The binder covered a largely helical surface of a DUF4878 domain-containing protein from Bacteroidota. One target helix supplied a cluster of leucines flanked by polar and charged residues, and beside it lay another helix and a loop bearing two tyrosines. The binder, a 76-residue miniprotein, met this surface with its first and fourth helices.

Target sequence: MNKYSSPEAAIITLEEGYTNKDLEGILASKDFKAEAKLILEQSSYNYDLDDEAVISETAKLLELSLIKSLQENGYPNFEKVKREFSEVTKYKDNIFIIEERLTFPDNTQYENRIFLSQEKDKWKVAMIEE

Starting binder sequence: NKLDKLLERFKVPVDYMEDKIPEKDKDLFEELKKVIETKDAEKIKEFLKKILKEAKSDAMKALAEVMLYNHKKFLE

Structure prediction before any mutation:
Amino acid sequence: MNKYSSPEAAIITLEEGYTNKDLEGILASKDFKAEAKLILEQSSYNYDLDDEAVISETAKLLELSLIKSLQENGYPNFEKVKREFSEVTKYKDNIFIIEERLTFPDNTQYENRIFLSQEKDKWKVAMIEE
Amino acid sequence: NKLDKLLERFKVPVDYMEDKIPEKDKDLFEELKKVIETKDAEKIKEFLKKILKEAKSDAMKALAEVMLYNHKKFLE
Repeated sequence: MNKYSSPEAAIITLEEGYTNKDLEGILASKDFKAEAKLILEQSSYNYDLDDEAVISETAKLLELSLIKSLQENGYPNFEKVKREFSEVTKYKDNIFIIEERLTFPDNTQYENRIFLSQEKDKWKVAMIEE
Repeated sequence: NKLDKLLERFKVPVDYMEDKIPEKDKDLFEELKKVIETKDAEKIKEFLKKILKEAKSDAMKALAEVMLYNHKKFLE
């Protein structure tokens, strides 16, 4: 079974990576370049999104910031969470959006708006809005 | 404390970019380091916005954008 075969599978893979403290798996589940493009696109300042240098630098900064946060603040834990997913909608280009509702054993709920990239038959998480 | 966690998250991107910021933005970069040391969330946010207006390089703007993005996720 391909861990990245659907939007839902990619999200579950990332969240299991967090639960298992699997840094390598977490980083493999993320599309930092797609996240970089989304952040820069949504900025009030205009960026050349075809400039690989600015995209690559932004993606690297996002990756380093995530690694530092996991090291200093710890890993999120998704053990025993119940998941509900919306239908997938297309955002633009190869980017799609899905809504996720998480219910934890103490009945706390969180809702996430998740942007994913698709390349061929592989899905990765780009950006999560909470 | 959420601010302390955010300040720790800033250190690696700032350190990584130090040798990549061009001379024309070096004064802004040095001032950013000083503003971070104030540990004042609103002052830091306003200075990051100033960087987006005044920076002369995409590298400096990318740093500010990532820091603003993380500021939003941790504090807002």

All structures, and all effects of mutations on binding, were computed rather than measured. Each step mutated the best binder so far, called the parent, and was compared with it.

## Step 1: Glu65Asp

Glu65Asp, in the binder's fourth helix, gave a large predicted gain and was carried forward. Both acids lay against target Leu40 and Tyr47 and hydrogen-bonded to target Ser43 and Tyr47. The differences appeared elsewhere: the backbone of binder Ala62 gained a hydrogen bond to target Tyr47, and binder Asp58 shifted from target Val54 to Tyr45. The shorter acid may have drawn the helix closer to the target loop, outweighing the loss of a salt bridge between binder Glu8 and target Lys68.

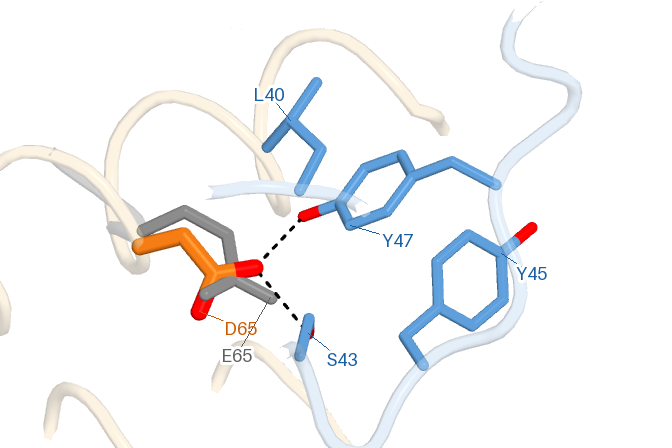
Glu65Asp, with the old side chain in gray, the new one in orange, and target Leu40, Ser43, Tyr45 and Tyr47 in blue. Only one of the repeated predictions is pictured each time, with dashes for its possible hydrogen bonds; the text follows the consensus of the predictions, so the two can differ.

## Step 2: Glu8His

In the first helix, Glu8His left predicted binding about the same, so the parent stayed. Glutamate had sat near the like charge of target Glu72, and histidine made contact with that residue. Any repulsion it relieved was apparently minor.

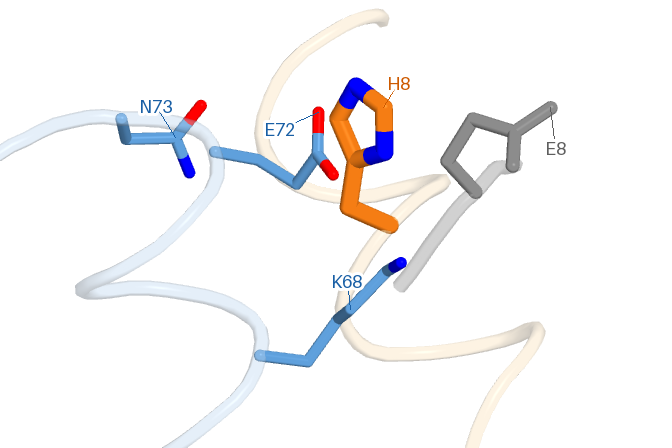
Glu8His beside target Lys68, Glu72 and Asn73.

## Step 3: Tyr69Asn

Tyr69Asn, in the fourth helix, was predicted to be harmful and was dropped. Tyrosine had hydrogen-bonded to target Glu35 and rested against target Ile39 and Leu62. Asparagine kept only the Ile39 contact, probably because it was too short to reach the others.

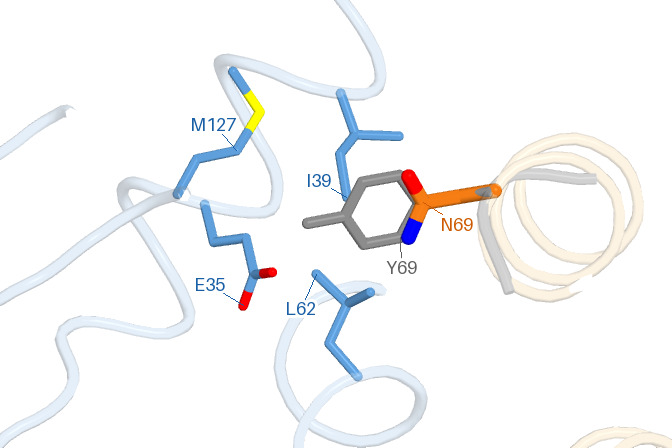
Tyr69Asn with target Glu35, Ile39, Leu62 and Met127.

## Step 4: Ala59Lys

Predicted binding hardly changed with Ala59Lys, which was not kept. Both side chains only grazed target Glu57 from the fourth helix, so the added positive charge formed no salt bridge.

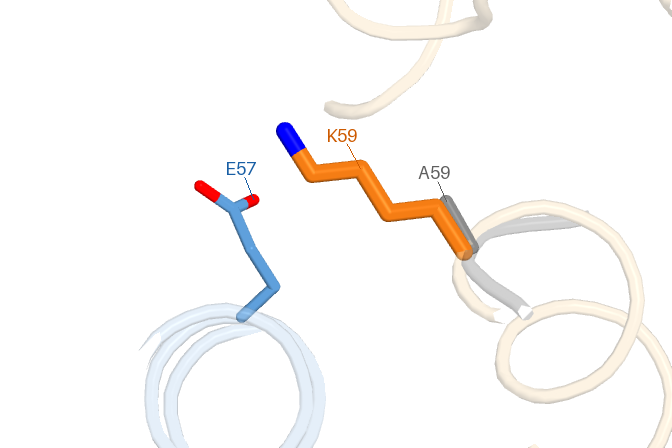
Ala59Lys near target Glu57.

## Step 5: Glu8Arg

Glu8Arg was predicted to be harmless but did not displace the parent. Arginine replaced the like-charge pairing with a contact to target Glu72 and hydrogen-bonded to target Asn73. Binder Lys5 and Arg9 gained hydrogen bonds too. Such bonds may have added little because water competes for exposed polar groups.

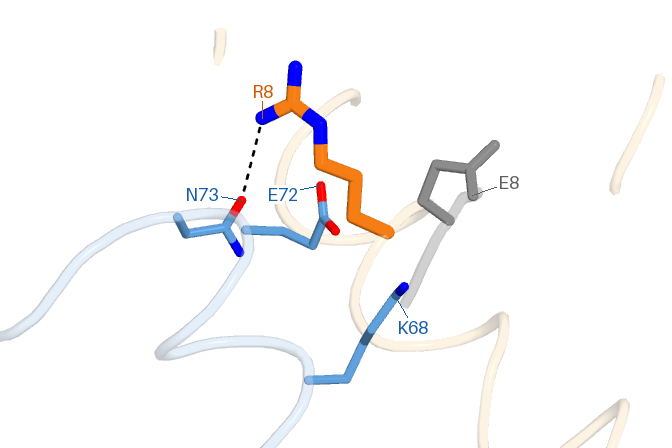
Glu8Arg with target Lys68, Glu72 and Asn73.

## Step 6: Asp65Thr

Asp65Thr caused a large predicted loss, and aspartate was retained. Threonine touched target Ile39 and Leu40 but gave up the hydrogen bonds to target Ser43 and Tyr47. Binder Asp58 also stopped resting on target Tyr45, and binder Ala62 lost its backbone bond to Tyr47. New contacts with target Glu57 did not compensate, suggesting that the hold on the loop mattered more.

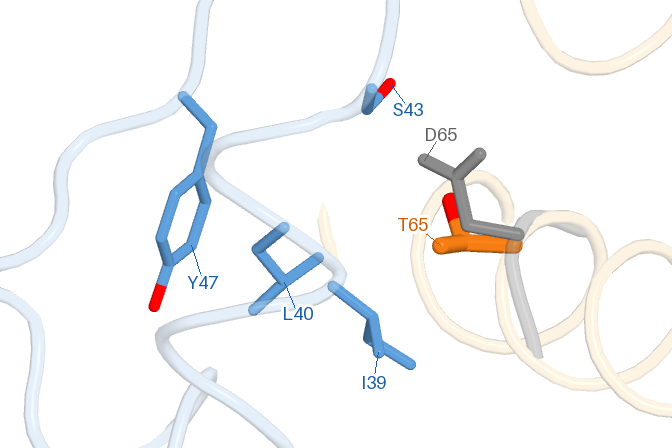
Asp65Thr among target Ile39, Leu40, Ser43 and Tyr47.

## Step 7: Glu8Phe

Glu8Phe brought neither a predicted gain nor a loss, and the parent stood. The mutation removed the charge near target Glu72 and laid a ring against that residue and target Lys68. This position seemed indifferent to quite varied chemistry.

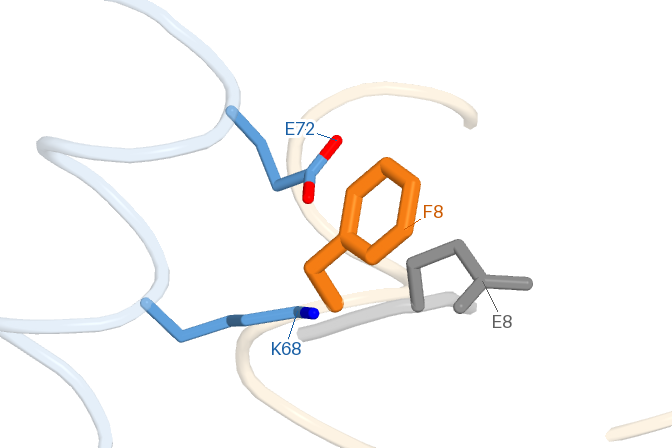
Glu8Phe next to target Lys68 and Glu72.

## Step 8: Pro13Tyr

Predicted binding was weaker with Pro13Tyr, in the first helix, and it was set aside. Proline had only brushed target Leu61 and Ser65, whereas tyrosine pressed on both and hydrogen-bonded to the serine. However, binder Asp65 lost contact with target Leu40, binder Val66 left target Leu62, and binder Tyr69 lost its bond to target Glu35. The bulky ring may have unseated the fourth helix.

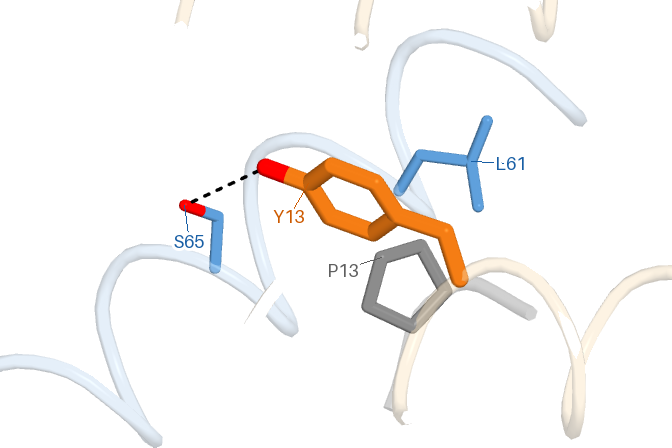
Pro13Tyr with target Leu61 and Ser65.

## Step 9: Tyr69Gln

Tyr69Gln produced a predicted loss, so tyrosine stayed. Like asparagine, glutamine touched target Ile39 but lost the Glu35 hydrogen bond and the Leu62 contact. A longer amide was apparently no substitute for a broad ring tipped with a hydroxyl.

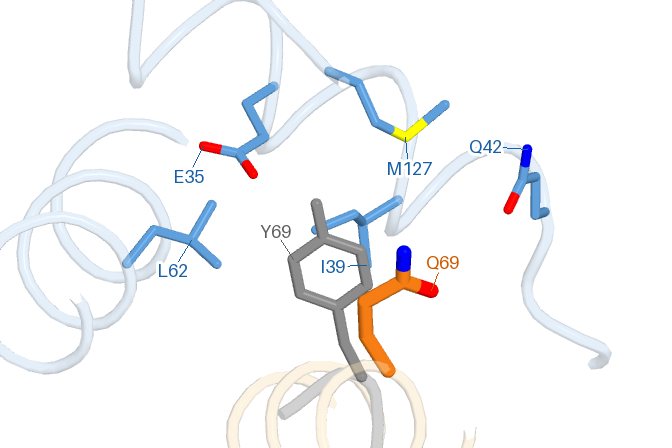
Tyr69Gln among target Glu35, Ile39, Gln42, Leu62 and Met127.

## Step 10: Asp58Val

Asp58Val, in the fourth helix, was predicted to be neutral and was not adopted. Aspartate had hydrogen-bonded to target Tyr45 while lying near the negative charge of target Asp51. Valine instead made nonpolar contacts with target Tyr47 and Val54, plausibly an even trade.

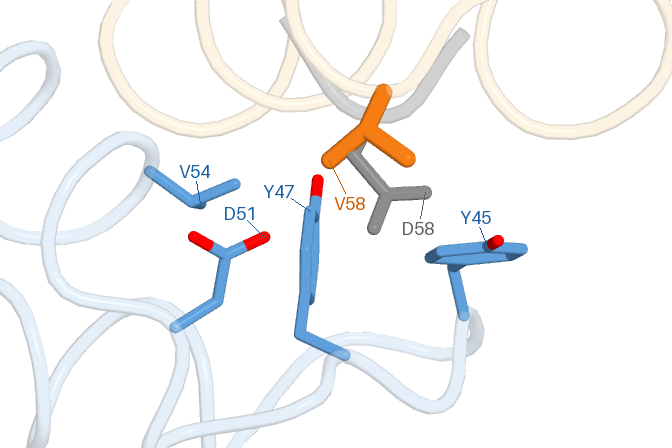
Asp58Val with target Tyr45, Tyr47, Asp51 and Val54.

## Step 11: Ala62Asn

With Ala62Asn, predicted binding was much weaker, and alanine remained in the fourth helix. The backbone bond to target Tyr47 survived and asparagine added a hydrogen bond to target Thr58, although binder Asp58 no longer leaned on target Tyr45. These contacts did not explain so large a loss. One possibility was the cost of stripping water from an amide in a tight space.

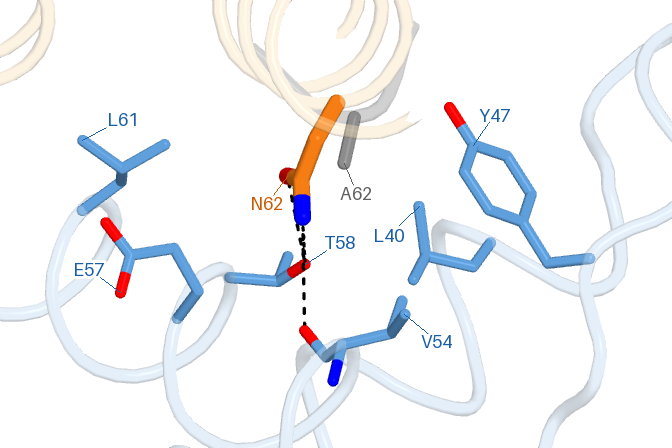
Ala62Asn among target Leu40, Tyr47, Val54, Glu57, Thr58 and Leu61.

## Step 12: Glu8Tyr and Asp65Trp

Together, Glu8Tyr and Asp65Trp were predicted to be very harmful, and neither was kept. The binder could not be placed reliably on the target, so its new contacts were unknown. Earlier steps pointed to the replacement of the small, loop-binding aspartate as the likelier cause, but neither mutation was tested alone.

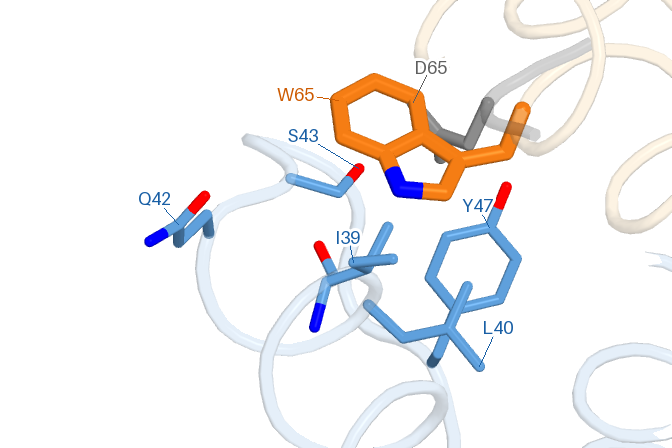
Asp65Trp with target Ile39, Leu40, Gln42, Ser43 and Tyr47.

## Step 13: Pro13Leu

Pro13Leu was predicted to be helpful and became part of the parent. Leucine settled against target Leu61 and Ser65, which proline had scarcely reached. Nearby, binder Lys5 and Tyr16 gained hydrogen bonds to target Asn73 and Glu57, respectively, though binder Val12 left target Leu64. Removing proline may have steadied the helix, but tyrosine had removed it too. More likely, leucine was large enough to fill the gap without disturbing the fourth helix.

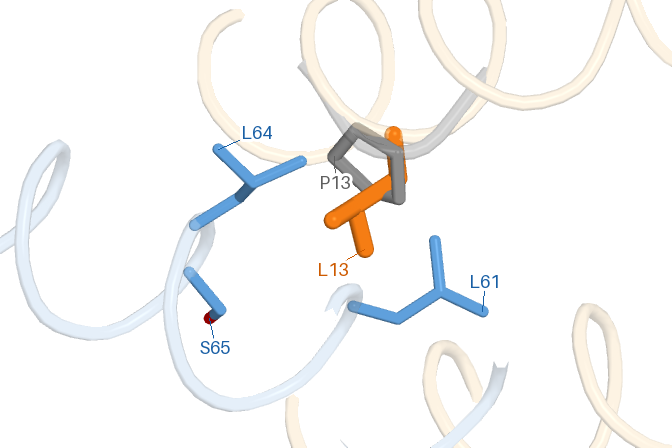
Pro13Leu beside target Leu61, Leu64 and Ser65.

## Step 14: Lys61Ile

Lys61Ile, in the fourth helix, weakened predicted binding and was discarded. Isoleucine preserved the contacts with target Tyr45 and Tyr47, including the backbone hydrogen bond to the latter. Binder Asp65 lost touch with target Leu40, but that had also happened with the neutral Asp58Val, so the contacts left the result unexplained.

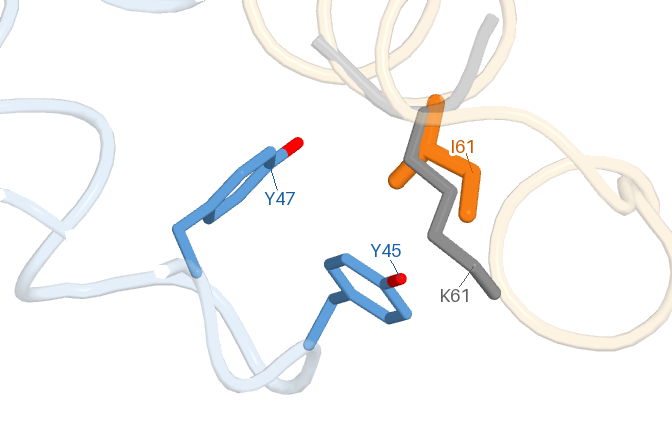
Lys61Ile with target Tyr45 and Tyr47.

## Step 15: Arg9Ile and Phe74Gln

Combining Arg9Ile and Phe74Gln gave a predicted gain, and both entered the parent. In the first helix, isoleucine kept arginine's contacts with target Ser65, Lys68 and Ser69, without the hydrogen bond to Ser69. In the fourth, glutamine hydrogen-bonded to target Asn73, which phenylalanine had only skimmed, while binder Lys5 lost its own bond to that residue. Either the compact nonpolar contact or the pairing of amides could have helped, and their effects were not separated.

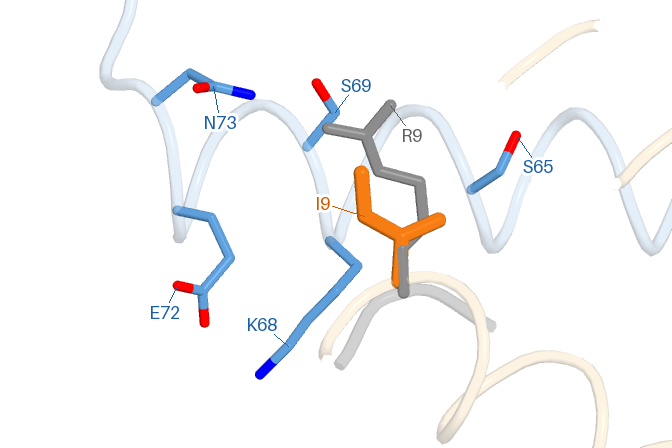
Arg9Ile with target Ser65, Lys68, Ser69, Glu72 and Asn73.

## Step 16: Lys61Tyr

Lys61Tyr made little difference to predicted binding, so lysine stayed. Tyrosine lay against target Tyr45 and Tyr47 and kept the backbone bond, as lysine had. A positive charge thus seemed unnecessary, and isoleucine's earlier penalty may have come from its branching next to the backbone.

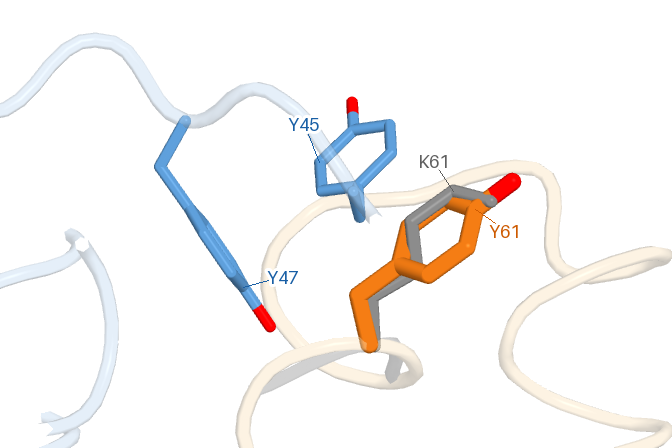
Lys61Tyr beside target Tyr45 and Tyr47.

## Step 17: Lys5Tyr

Early in the first helix, Lys5Tyr was predicted to be harmless, leaving the parent unchanged. Lysine had touched target Glu72, and tyrosine reached target Asn73 as well. Covering more of this polar edge appeared to offer little.

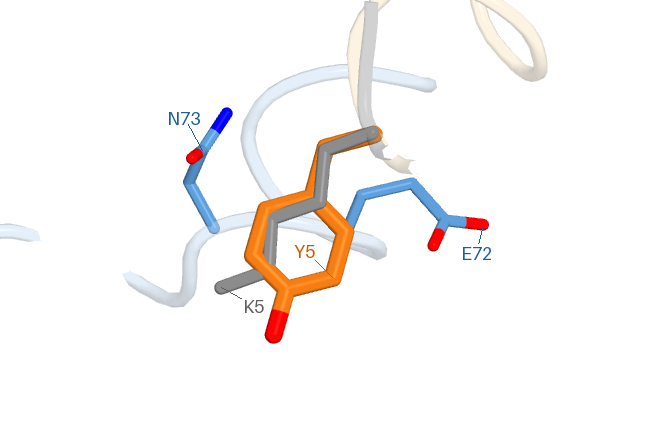
Lys5Tyr near target Glu72 and Asn73.

## Step 18: Ala62Pro

Predicted binding held steady with Ala62Pro, which was not carried forward. Proline has no backbone amide hydrogen, and it exchanged the hydrogen bond to target Tyr47 for a nonpolar contact with that residue. Binder Asp58 also parted from target Tyr45. Set beside asparagine, this suggested that a compact, nonpolar side chain mattered more here than the backbone bond.

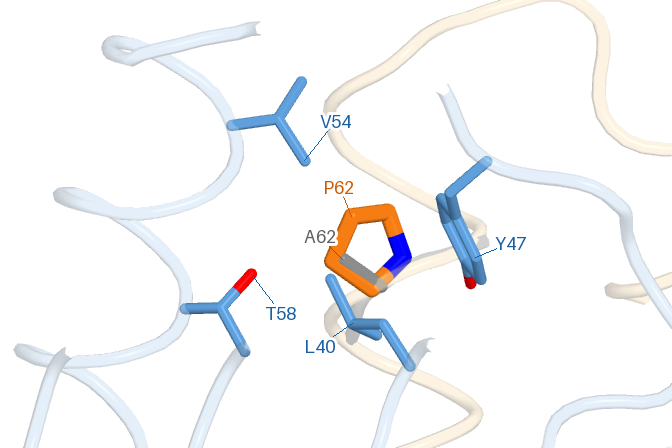
Ala62Pro among target Leu40, Tyr47, Val54 and Thr58.

## Step 19: Lys5Leu

Lys5Leu had no clear effect on predicted binding and was not retained. Leucine kept the contact with target Glu72 and added target Asn73. Binder Leu13 lost touch with target Ser65, and binder Gln74 lost its bond to Asn73, so these interactions were perhaps minor or offset by the new one.

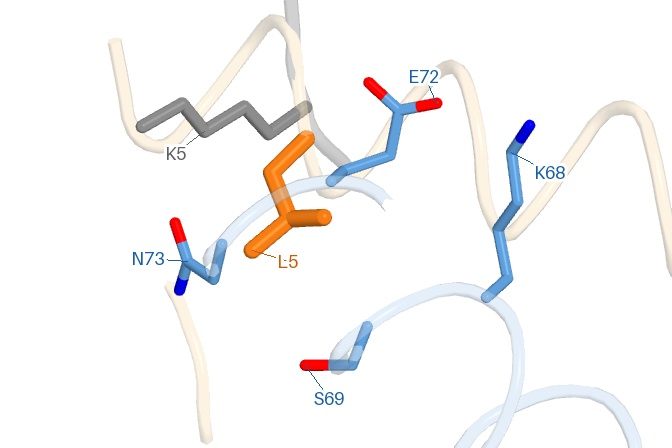
Lys5Leu with target Lys68, Ser69, Glu72 and Asn73.

## The resulting binder

The best design was that of step 15, carrying Arg9Ile, Pro13Leu, Glu65Asp and Phe74Gln. Its predicted binding was much stronger than that of the starting design, and its interface was modelled with confidence.

Final binder sequence: NKLDKLLEIFKVLVDYMEDKIPEKDKDLFEELKKVIETKDAEKIKEFLKKILKEAKSDAMKALADVMLYNHKKQLE

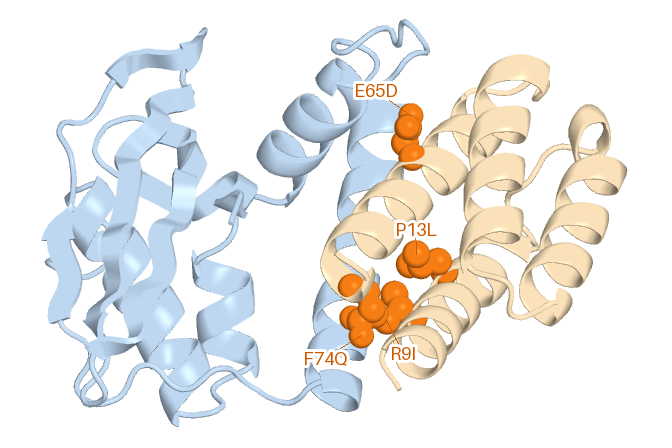
The final complex, with the target in pale blue, the binder in pale orange, and the side chains that differ from the start as orange spheres.

On the binder's fourth helix, the predictions favored a short acid at position 65, hydrogen-bonded to target Ser43 and Tyr47, and a tyrosine at 69 spanning target Glu35, Ile39 and Leu62. They also favored a small nonpolar residue at 62 and accepted lysine or tyrosine at 61. On the first helix they favored a medium-sized aliphatic residue at 13, against target Leu61. Binder Ile9 and Gln74 were supported only as a pair. Binder Tyr16, Met17, Leu63 and Val66 also covered the target's leucines but were never varied, while the single mutations at binder positions 5, 8, 58 and 59 made little difference.

The predictions disfavored threonine or the longer glutamate at binder position 65, amides at 69, asparagine at 62, isoleucine at 61 and tyrosine at 13. Overall, they favored side chains sized to fit the target's tyrosine loop and leucine cluster over extra contacts as such.